The target is the KTSC domain-containing protein from Sutterellaceae, shown here as: MQRRPIRRGGILSAGYDPERRQLDIEFDTHRIMRYEDVGQEVADRFLTSAAPASYFADEIDGEYPAHEVNSKEARSASPAPRKKGVPEELKRLFGDA

The binder is a nanobody, numbered sequentially from its first residue like the target, and it starts as: QVQLVETGGGLVQAGGSLRLSCAASGSTSSIKSMGWFRQAPGKEREFVATIKVKRGRTYYADSVKGRFTISRDNGKNMVYLQMHSLKPEDTAIYYCAAGRFFLELRGGDADYWGQGTQVTVSS

Modelled complex:
């Protein structure tokens, strides 16, 4: 996914992948964290917030599954393939994957 | 700048209880999480517990769940760690931590650290 600059409150950049429902946050420590299962509405509120670091800290951080990603992994502009065309068994497990 | 001062450490027998306190002073408006980490001799610092300031949501390391309770005094920059059913394995220096973001394992991205308070659990 592509990240755009934020450069405020300890966040350098952020990006959202609506297909995978992933939000990537680059902190001023240069760590990149990927937040899973983030809905479009939450991501949009974060990205349009007047205080994005505060919104993130209050509404996203610690509220969604997250893991660290390396800079190569996070620079990918396109989603890694996840069995395109939803397999029937994944539909039953996840609803809309 | 923020200063964190821990109190309440000491010696306690196994099965006993202890309460740690941490006071934050200075420019505290940016703090969104407070918590506790610990370090035993020869080991890496490990996450113990954290609390989010706004809604008070708590998170615990698996090794302390059910035995330790983190809490915060609303309107004050005080955080507490109530420890019950203490084991010799809980012996460590306990550090208060605070930051703009969620505190997590291996020291996380905490912006501020206290000097630590010793907790010793004897058999």
């Amino acid at each position: 996914m592509q990240r755009r600059p934020i450069r405020r409150g300890g966040i350098l950049s952020a990006g959202y992948d609506p297909e995978r429902r992933q939000l990537d946050i680059e902190f001023d420590t240069h760590r990149i964290m990927r937040y899973e299962d983030v809905g479009q509405e939450v991501a949009d509120r974060f990205l349009t917030s007047a205080a994005p670091a505060s919104y993130f800290a209050d509404e996203i951080d610690g509220e969604y599954p997250a893991h660290e990603v390396n800079s190569k992994e996070a620079r990918s502009a396109s989603p890694a393939p996840r069995k395109k065309g939803v397999p029937e068994e994944l539909k039953r497990l996840f609803g809309d994957a | 700048q923020v200063q964190l001062v821990e109190t309440g450490g000491g010696l306690v027998q196994a099965g006993g209880s202890l309460r740690l306190s941490c006071a934050a002073s200075g420019s505290t408006s940016s703090i969104k999480s407070m918590g506790w980490f610990r370090q035993a001799p020869g080991k890496e610092r490990e996450f113990v517990a954290t609390i989010k300031v706004k809604r008070g949501r708590t998170y615990y390391a698996d090794s302390v769940k059910g035995r330790f309770t983190i809490s915060r005094d609303n309107g004050k920059n005080m955080v507490y760690l109530q420890m019950h059913s203490l084991k010799p394995e809980d012996t460590a220096i306990y550090y208060c931590a605070a930051g703009r973001f969620f505190l997590e394992l291996r020291g996380g991205d905490a912006d501020y650290w206290g000097q630590g308070t010793q907790v010793t659990v004897s058999s």

Nobody has measured binding for any of these designs; the structures and the effects described are all computed predictions.

Relative to the starting design, Gly107Phe/Asp109Glu, both in CDR3, makes the binder a better binder of the target, by prediction. It becomes the current lead. Binder Gly107 has no steady contact with the target, whereas Phe107 packs against target Arg31. Binder Asp109 only grazes target Thr29 and Arg31, and Glu109 is just as lightly placed, near Arg92 and Phe94. The binder also shifts in its predicted pose. A plausible reading is that a large aromatic side chain gives position 107 a surface to use, but the two replacements arrive together, so neither can take the credit alone.

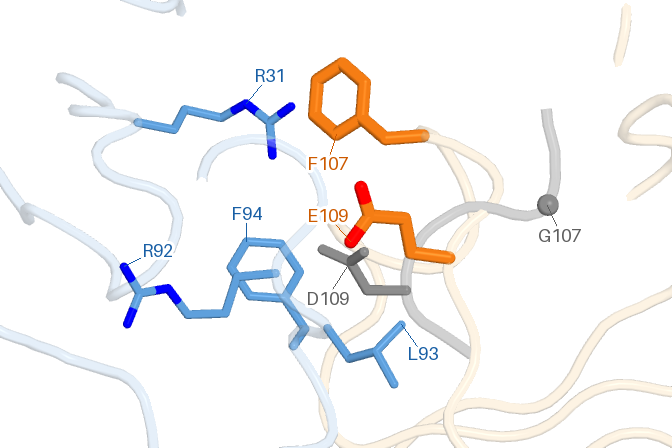
Close-up of Gly107Phe/Asp109Glu, with the old binder laid onto the new pose: old side chains gray, new ones orange, and target residues Arg31, Arg92, Leu93 and Phe94 blue. In every panel, a dashed line is a polar contact in that particular model; a bond that most other predictions lack is treated as absent in the text.

The predicted change in binding for Lys52His/Phe102Gln, in CDR2 and CDR3, is a large decrease, and the current lead stays. In the lead, the side chain of binder Lys52 hydrogen-bonds to the backbone of target Ala57, Asp58 and Asp61 and forms a salt bridge with Glu63. Binder Phe102 packs on target Gly62, while its backbone hydrogen-bonds to Asp61. For the candidate, the model settles on no trustworthy placement, so the new contacts are unknown. Histidine is largely uncharged at neutral pH, so a weaker pairing with Glu63 may contribute; the share of each replacement is unresolved.

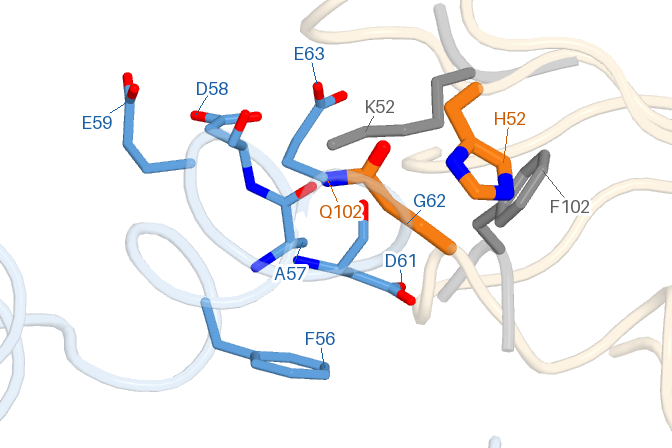
Close-up of Lys52His/Phe102Gln, the variant laid onto the earlier design's pose, with target residues Phe56, Ala57, Asp58, Glu59, Asp61, Gly62 and Glu63.

With Lys52Arg/Phe102His, at the same two positions, the binder is expected to bind less tightly, and the lead is kept. Arg52 retains the hydrogen bonds and the salt bridge of Lys52 and adds packing on target Asp61 and Glu63. His102 keeps the backbone hydrogen bond to Asp61 but loses the packing on Gly62. The pose shifts, and binder Tyr59 gains a hydrogen bond to the backbone of Gly62. The lost packing of Phe102 may matter, but the pair cannot be separated here.

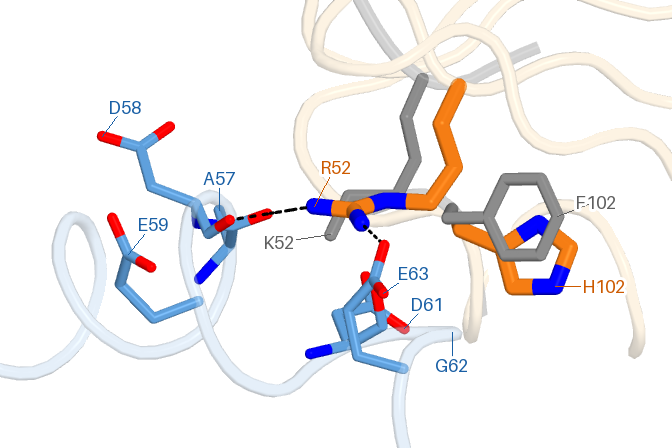
Close-up of Lys52Arg/Phe102His, with target residues Ala57, Asp58, Glu59, Asp61, Gly62 and Glu63.

Relative to the current lead, Phe101Val/Phe107Leu, both in CDR3, makes the binder a much poorer binder of the target, according to the prediction. The lead does not change. Binder Phe101 packs against target Phe27, Phe56 and Ala57, a greasy patch, and binder Phe107 packs on Arg31. The model gives the candidate no reliable pose. Both replacements trade an aromatic ring for a smaller aliphatic side chain, which probably leaves less surface to pack, though this pair does not show which loss counts.

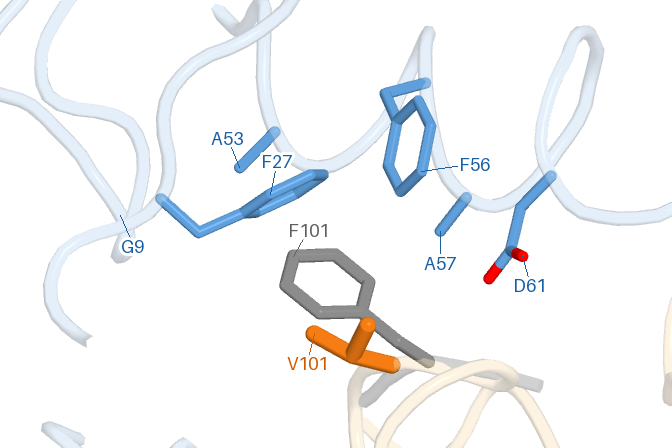
Close-up of Phe101Val from this candidate, the variant laid onto the earlier design's pose, with target residues Gly9, Phe27, Ala53, Phe56, Ala57 and Asp61.

The predicted change in binding for Lys32Tyr, in CDR1, is a decrease, so the lead carries on. Binder Lys32 hydrogen-bonds to target Ser54, packs on Ala57 and forms a salt bridge with Asp58. Tyr32 keeps only the packing on Ala57. The pose shifts as well, and binder Lys54 loses its salt bridge with target Glu59. Tyrosine carries no positive charge to offer Asp58, which is the likeliest reason for the loss.

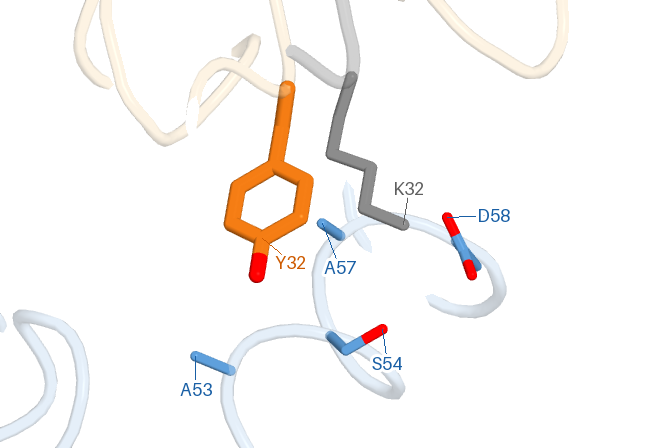
Close-up of Lys32Tyr, with target residues Ala53, Ser54, Ala57 and Asp58.

With Phe101Asp, in CDR3, the binder is expected to bind much less tightly, and the lead is retained. Phe101 is the residue that packs against target Phe27, Phe56 and Ala57. With aspartate there, no dependable pose emerges. A small, charged side chain cannot replace an aromatic one among hydrophobic neighbors, so the result is in line with simple chemistry.

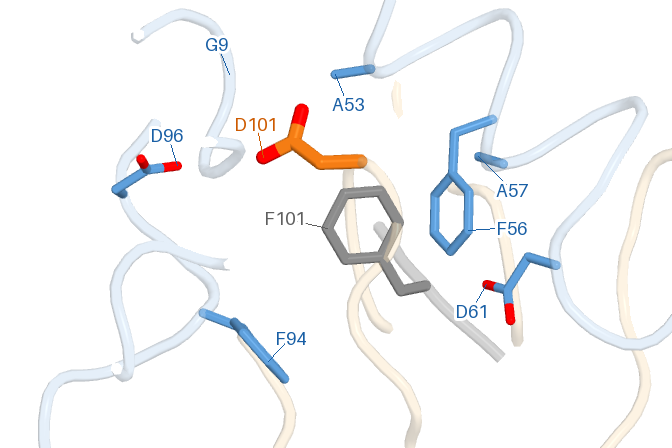
Close-up of Phe101Asp, the variant laid onto the earlier design's pose, with target residues Gly9, Ala53, Phe56, Ala57, Asp61, Phe94 and Asp96.

Relative to the current lead, Glu104Asp, in CDR3, makes the binder a much poorer binder of the target, in the model's estimate. The lead remains in place. Binder Glu104 has no steady contact with the target, and the candidate has no confident placement to compare. The charge is the same and the side chain is only slightly shorter, so the contacts do not explain so large an effect.

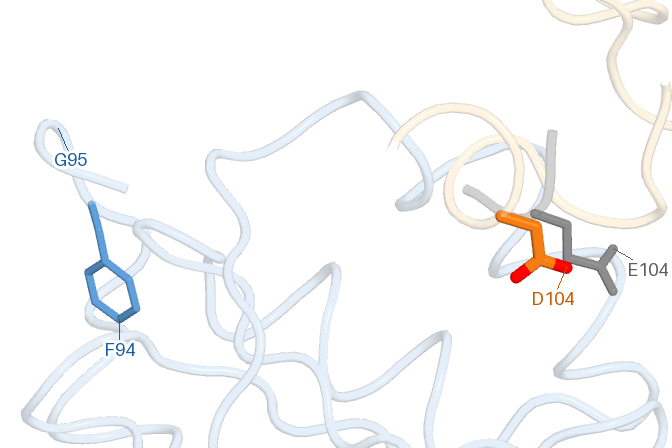
Close-up of Glu104Asp, with target residues Phe94 and Gly95.

The predicted change in binding for Phe101Arg is a large decrease, and the candidate is set aside. The packing of Phe101 on target Phe27, Phe56 and Ala57 is again what is at stake, and again the model finds no pose it trusts. Arginine is long enough to fill space, but its charge is probably costly beside these hydrophobic residues.

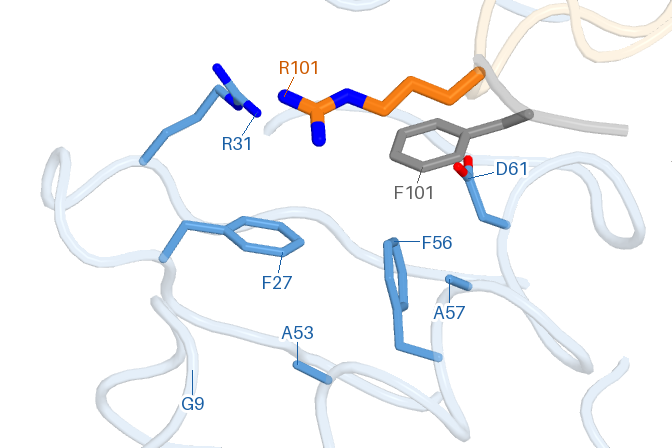
Close-up of Phe101Arg, with target residues Gly9, Phe27, Arg31, Ala53, Phe56, Ala57 and Asp61.

With Phe101Asn, the binder is expected to bind much less tightly, so the lead stands. Asparagine is uncharged but polar and small, and the candidate has no reliable pose. Charge is therefore not needed to upset this position; the loss of the hydrophobic ring facing target Phe27, Phe56 and Ala57 is a reason that suits every replacement at 101 so far.

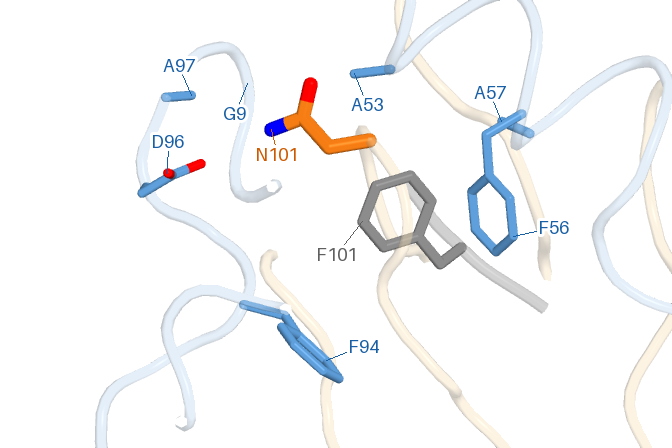
Close-up of Phe101Asn, the variant laid onto the earlier design's pose, with target residues Gly9, Ala53, Phe56, Ala57, Phe94, Asp96 and Ala97.

Relative to the current lead, Arg55Leu/Leu103Tyr, in CDR2 and CDR3, makes the binder a much poorer binder of the target, as predicted by the model. The lead is unchanged. Binder Arg55 hydrogen-bonds through its side chain to the backbone of target Asp58, forms a salt bridge with Glu59 and packs on Glu63. Binder Leu103 packs on target Phe27, and its backbone hydrogen-bonds to Asp61. The candidate's own contacts cannot be read with confidence. Leu55 has no charge to pair with Glu59, which may hurt, but the effect of Tyr103 is not isolated.

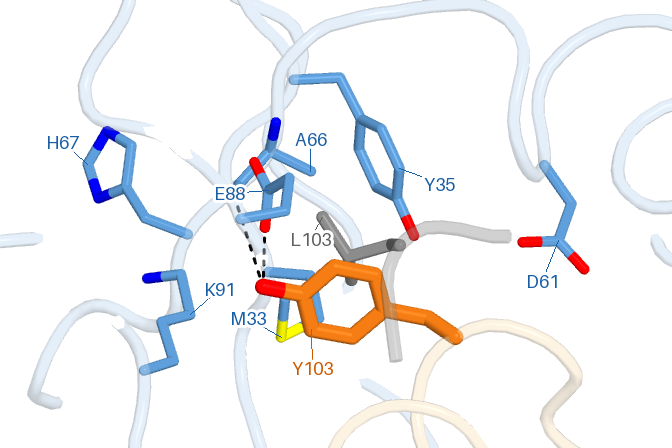
Close-up of Leu103Tyr from this candidate, with target residues Met33, Tyr35, Asp61, Ala66, His67, Glu88 and Lys91.

The predicted change in binding for Phe101Leu is a large decrease, and the lead holds. This is an informative comparison, because leucine is hydrophobic and fairly bulky, yet the model still finds no confident pose. Hydrophobicity alone seems insufficient next to target Phe27, Phe56 and Ala57; the aromatic ring itself appears to matter.

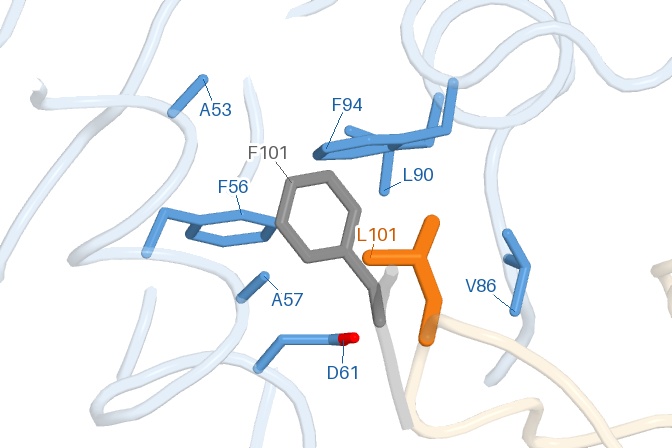
Close-up of Phe101Leu, with target residues Ala53, Phe56, Ala57, Asp61, Val86, Leu90 and Phe94.

With Phe102Lys/Leu103Lys, neighbors in CDR3, the binder is expected to bind much less tightly, and the lead is not replaced. In the lead, Phe102 packs on target Gly62 and Leu103 on Phe27, and the backbones of both hydrogen-bond to Asp61. No trustworthy pose is available for the lysines. A charged side chain is a poor match for target Phe27, which may explain part of the loss, but the two positions change together.

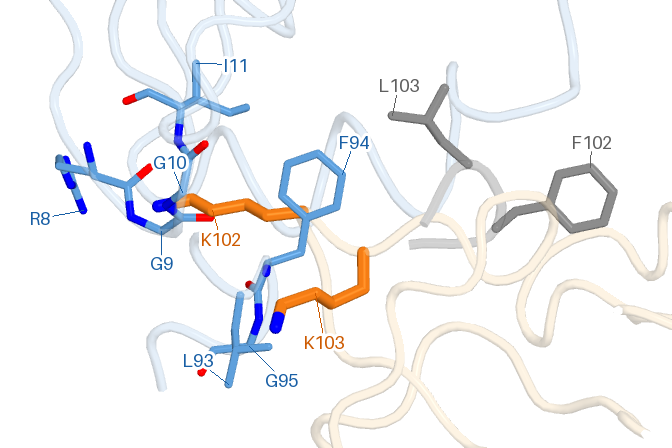
Close-up of Phe102Lys/Leu103Lys, the variant laid onto the earlier design's pose, with target residues Arg8, Gly9, Gly10, Ile11, Leu93, Phe94 and Gly95.

Relative to the current lead, Arg57Trp, in CDR2, makes the binder a much poorer binder of the target, on the model's prediction. The lead continues. The side chain of binder Arg57 hydrogen-bonds to the backbone of target Gly62, packs on that glycine and forms a salt bridge with Glu63. The model cannot place the candidate confidently. Tryptophan has size but no positive charge, so the lost pairing with Glu63 is the probable cause.

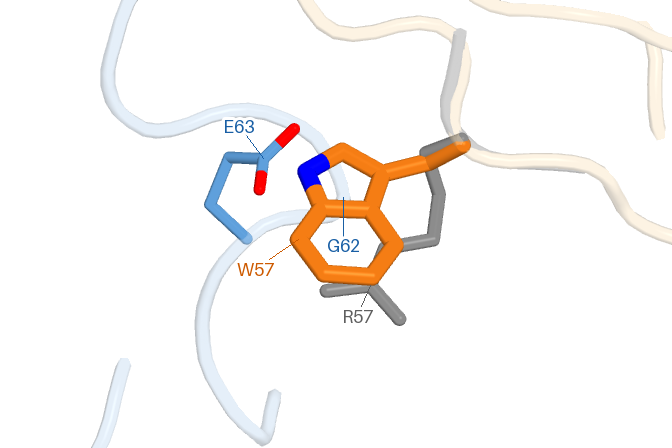
Close-up of Arg57Trp, the variant laid onto the earlier design's pose, with target residues Gly62 and Glu63.

The predicted change in binding for Leu103Phe, in CDR3, is a large increase, and this candidate becomes the current lead. Binder Leu103 packs on target Phe27. Phe103 keeps that packing and extends it to Met33, Phe56 and Asp61, while the backbone hydrogen bond to Asp61 survives. The pose shifts too. The larger aromatic side chain likely covers more of the target's hydrophobic surface, and because this replacement is made alone, the gain belongs to it.

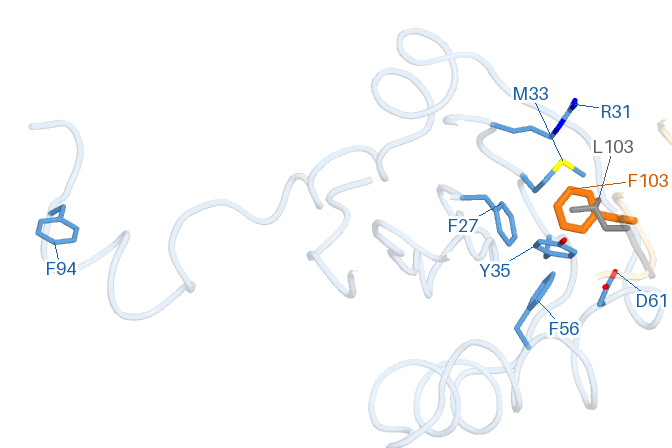
Close-up of Leu103Phe, with target residues Phe27, Arg31, Met33, Tyr35, Phe56, Asp61 and Phe94.

With Phe101Val, now tried alone and beside Phe103, the binder is expected to bind much less tightly, and the lead is kept. Phe101 still packs on target Phe27, Phe56 and Ala57 in the lead, and the valine version has no dependable pose. Valine is smaller and lacks the ring, and Phe103 evidently does not make up for it in the prediction. The replacement at 101 is enough by itself to cause a large loss.

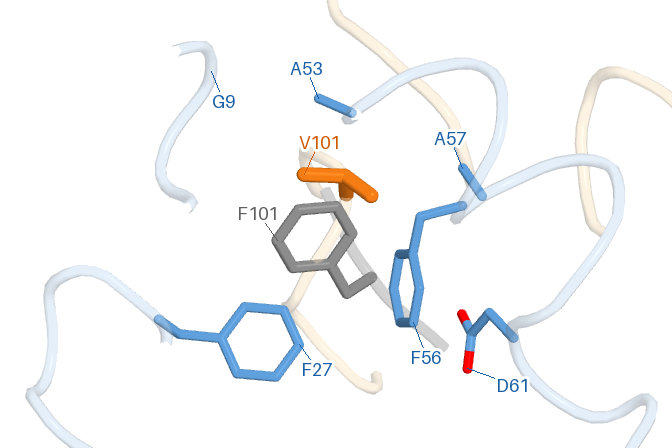
Close-up of Phe101Val, with target residues Gly9, Phe27, Ala53, Phe56, Ala57 and Asp61.

Relative to the current lead, Arg100His, in CDR3, makes the binder a much poorer binder of the target, by the model's reckoning. The lead stays put. Binder Arg100 forms a salt bridge with target Asp28; His100 packs on Ala57 instead. Binder Lys52 also gains packing on target Asp61, which does not rescue the design. Losing a firm positive charge opposite Asp28 is the likely reason.

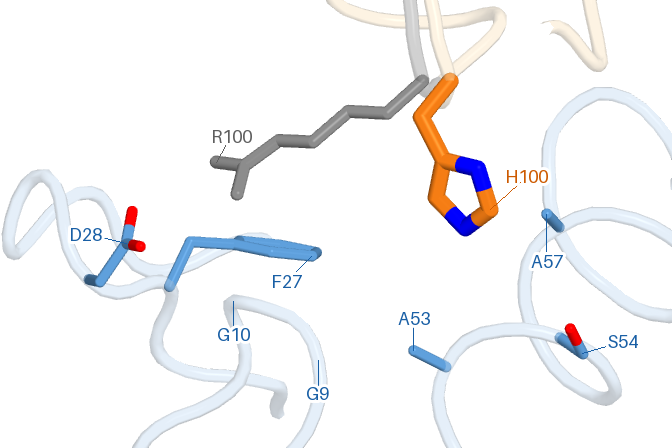
Close-up of Arg100His, with target residues Gly9, Gly10, Phe27, Asp28, Ala53, Ser54 and Ala57.

The predicted change in binding for Arg106Leu, in CDR3, is an increase, and the candidate takes over as the current lead. Binder Arg106 has no steady contact with the target, while Leu106 packs on target Leu93. One hydrophobic side chain against another is a natural match, and an arginine with no partner there gives up little when it goes.

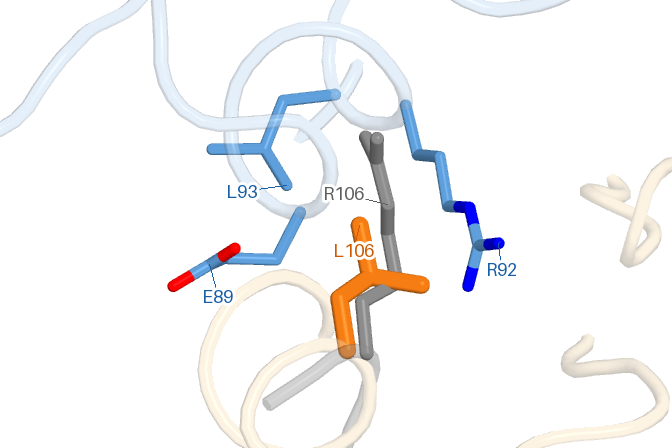
Close-up of Arg106Leu, the old binder laid onto the new pose, with target residues Glu89, Arg92 and Leu93.

With Tyr59Gly, in CDR2, the binder is expected to bind just as tightly, and the lead is left as it is. Binder Tyr59 makes only light contact with target Arg92 and Leu93, and Gly59 makes no steady contact. Binder Phe102 also loses its packing on target Asp61. The tyrosine probably contributes little here, so removing it costs little.

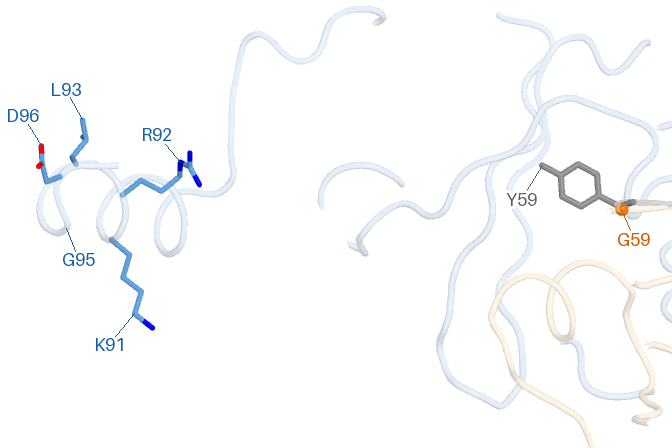
Close-up of Tyr59Gly, with target residues Lys91, Arg92, Leu93, Gly95 and Asp96.

Relative to the current lead, Glu104Asn, in CDR3, makes the binder a much poorer binder of the target, again by prediction. The lead is not displaced. Binder Glu104 lightly touches target Thr29, and Asn104 lightly touches Arg31. Elsewhere there are even gains: binder Tyr59 packs on target Leu93, and the side chain of Arg100 hydrogen-bonds to the backbone of Gly9. The contacts do not account for the loss. Asparagine and aspartate are both shorter than glutamate, so length may matter at 104, but that is a tentative idea.

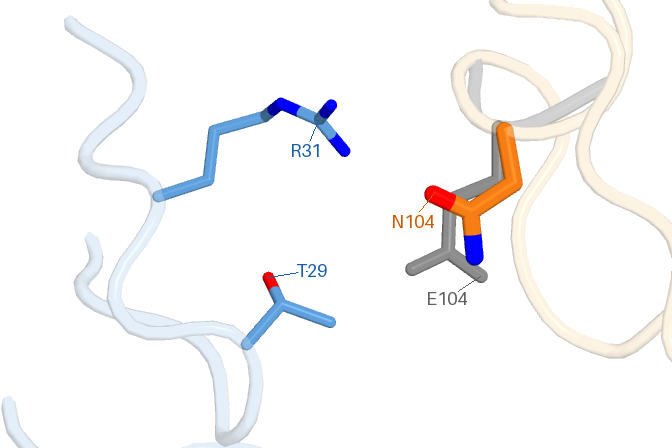
Close-up of Glu104Asn, with target residues Thr29 and Arg31.

The best design overall is therefore the lead that carries Gly107Phe, Asp109Glu, Leu103Phe and Arg106Leu, and it is predicted to bind far better than the starting design. Its sequence is: QVQLVETGGGLVQAGGSLRLSCAASGSTSSIKSMGWFRQAPGKEREFVATIKVKRGRTYYADSVKGRFTISRDNGKNMVYLQMHSLKPEDTAIYYCAAGRFFFELLFGEADYWGQGTQVTVSS

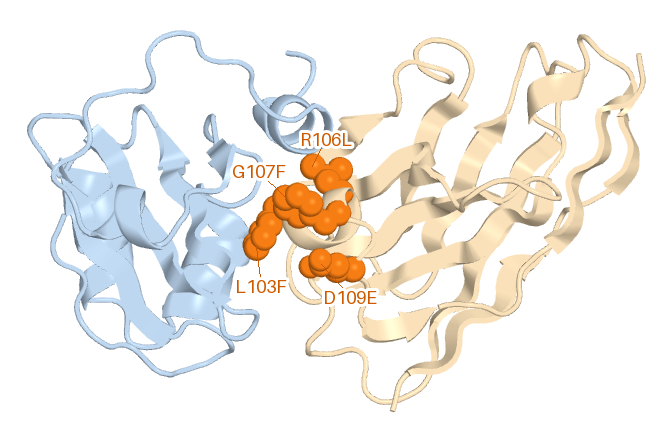
The whole final complex, with the target pale blue, the binder pale orange, and the side chains that differ from the start shown as orange spheres.

Taken together, the predictions favor a binder that combines a hydrophobic, largely aromatic CDR3 with a surrounding set of positive charges. At position 101 they favor phenylalanine, packed on target Phe27, Phe56 and Ala57: valine, leucine, asparagine, aspartate and arginine all lead to large predicted losses. At 103 they favor phenylalanine over leucine, since it also reaches Met33. At 106, leucine suits target Leu93 better than arginine does. Phenylalanine at 107 packs on target Arg31, Met33 and Leu90 in the final model, and Glu109 forms a salt bridge with Arg31, but those two replacements enter together and their separate values remain open.

The positive charges answer an acidic stretch of the target. Lys32 pairs with Asp58, Arg57 with Glu63 and Arg100 with Asp28, and replacing any of them alone is predicted to weaken binding. Lys52 pairs with Glu63 and Arg55 with Glu59; keeping them is sensible, although they are tested only alongside other changes. Lys54, paired with Asp58, is never varied. Phe102 is likewise best left alone, with the doubt that it changes only in pairs.

What to avoid, then, is polar, charged or merely smaller side chains at 101, and the loss of positive charge at 32, 57 or 100. Glu104 also deserves caution: both shorter replacements are predicted to be costly, for reasons the contacts do not reveal. Tyr59, by contrast, appears free to change, at least to glycine.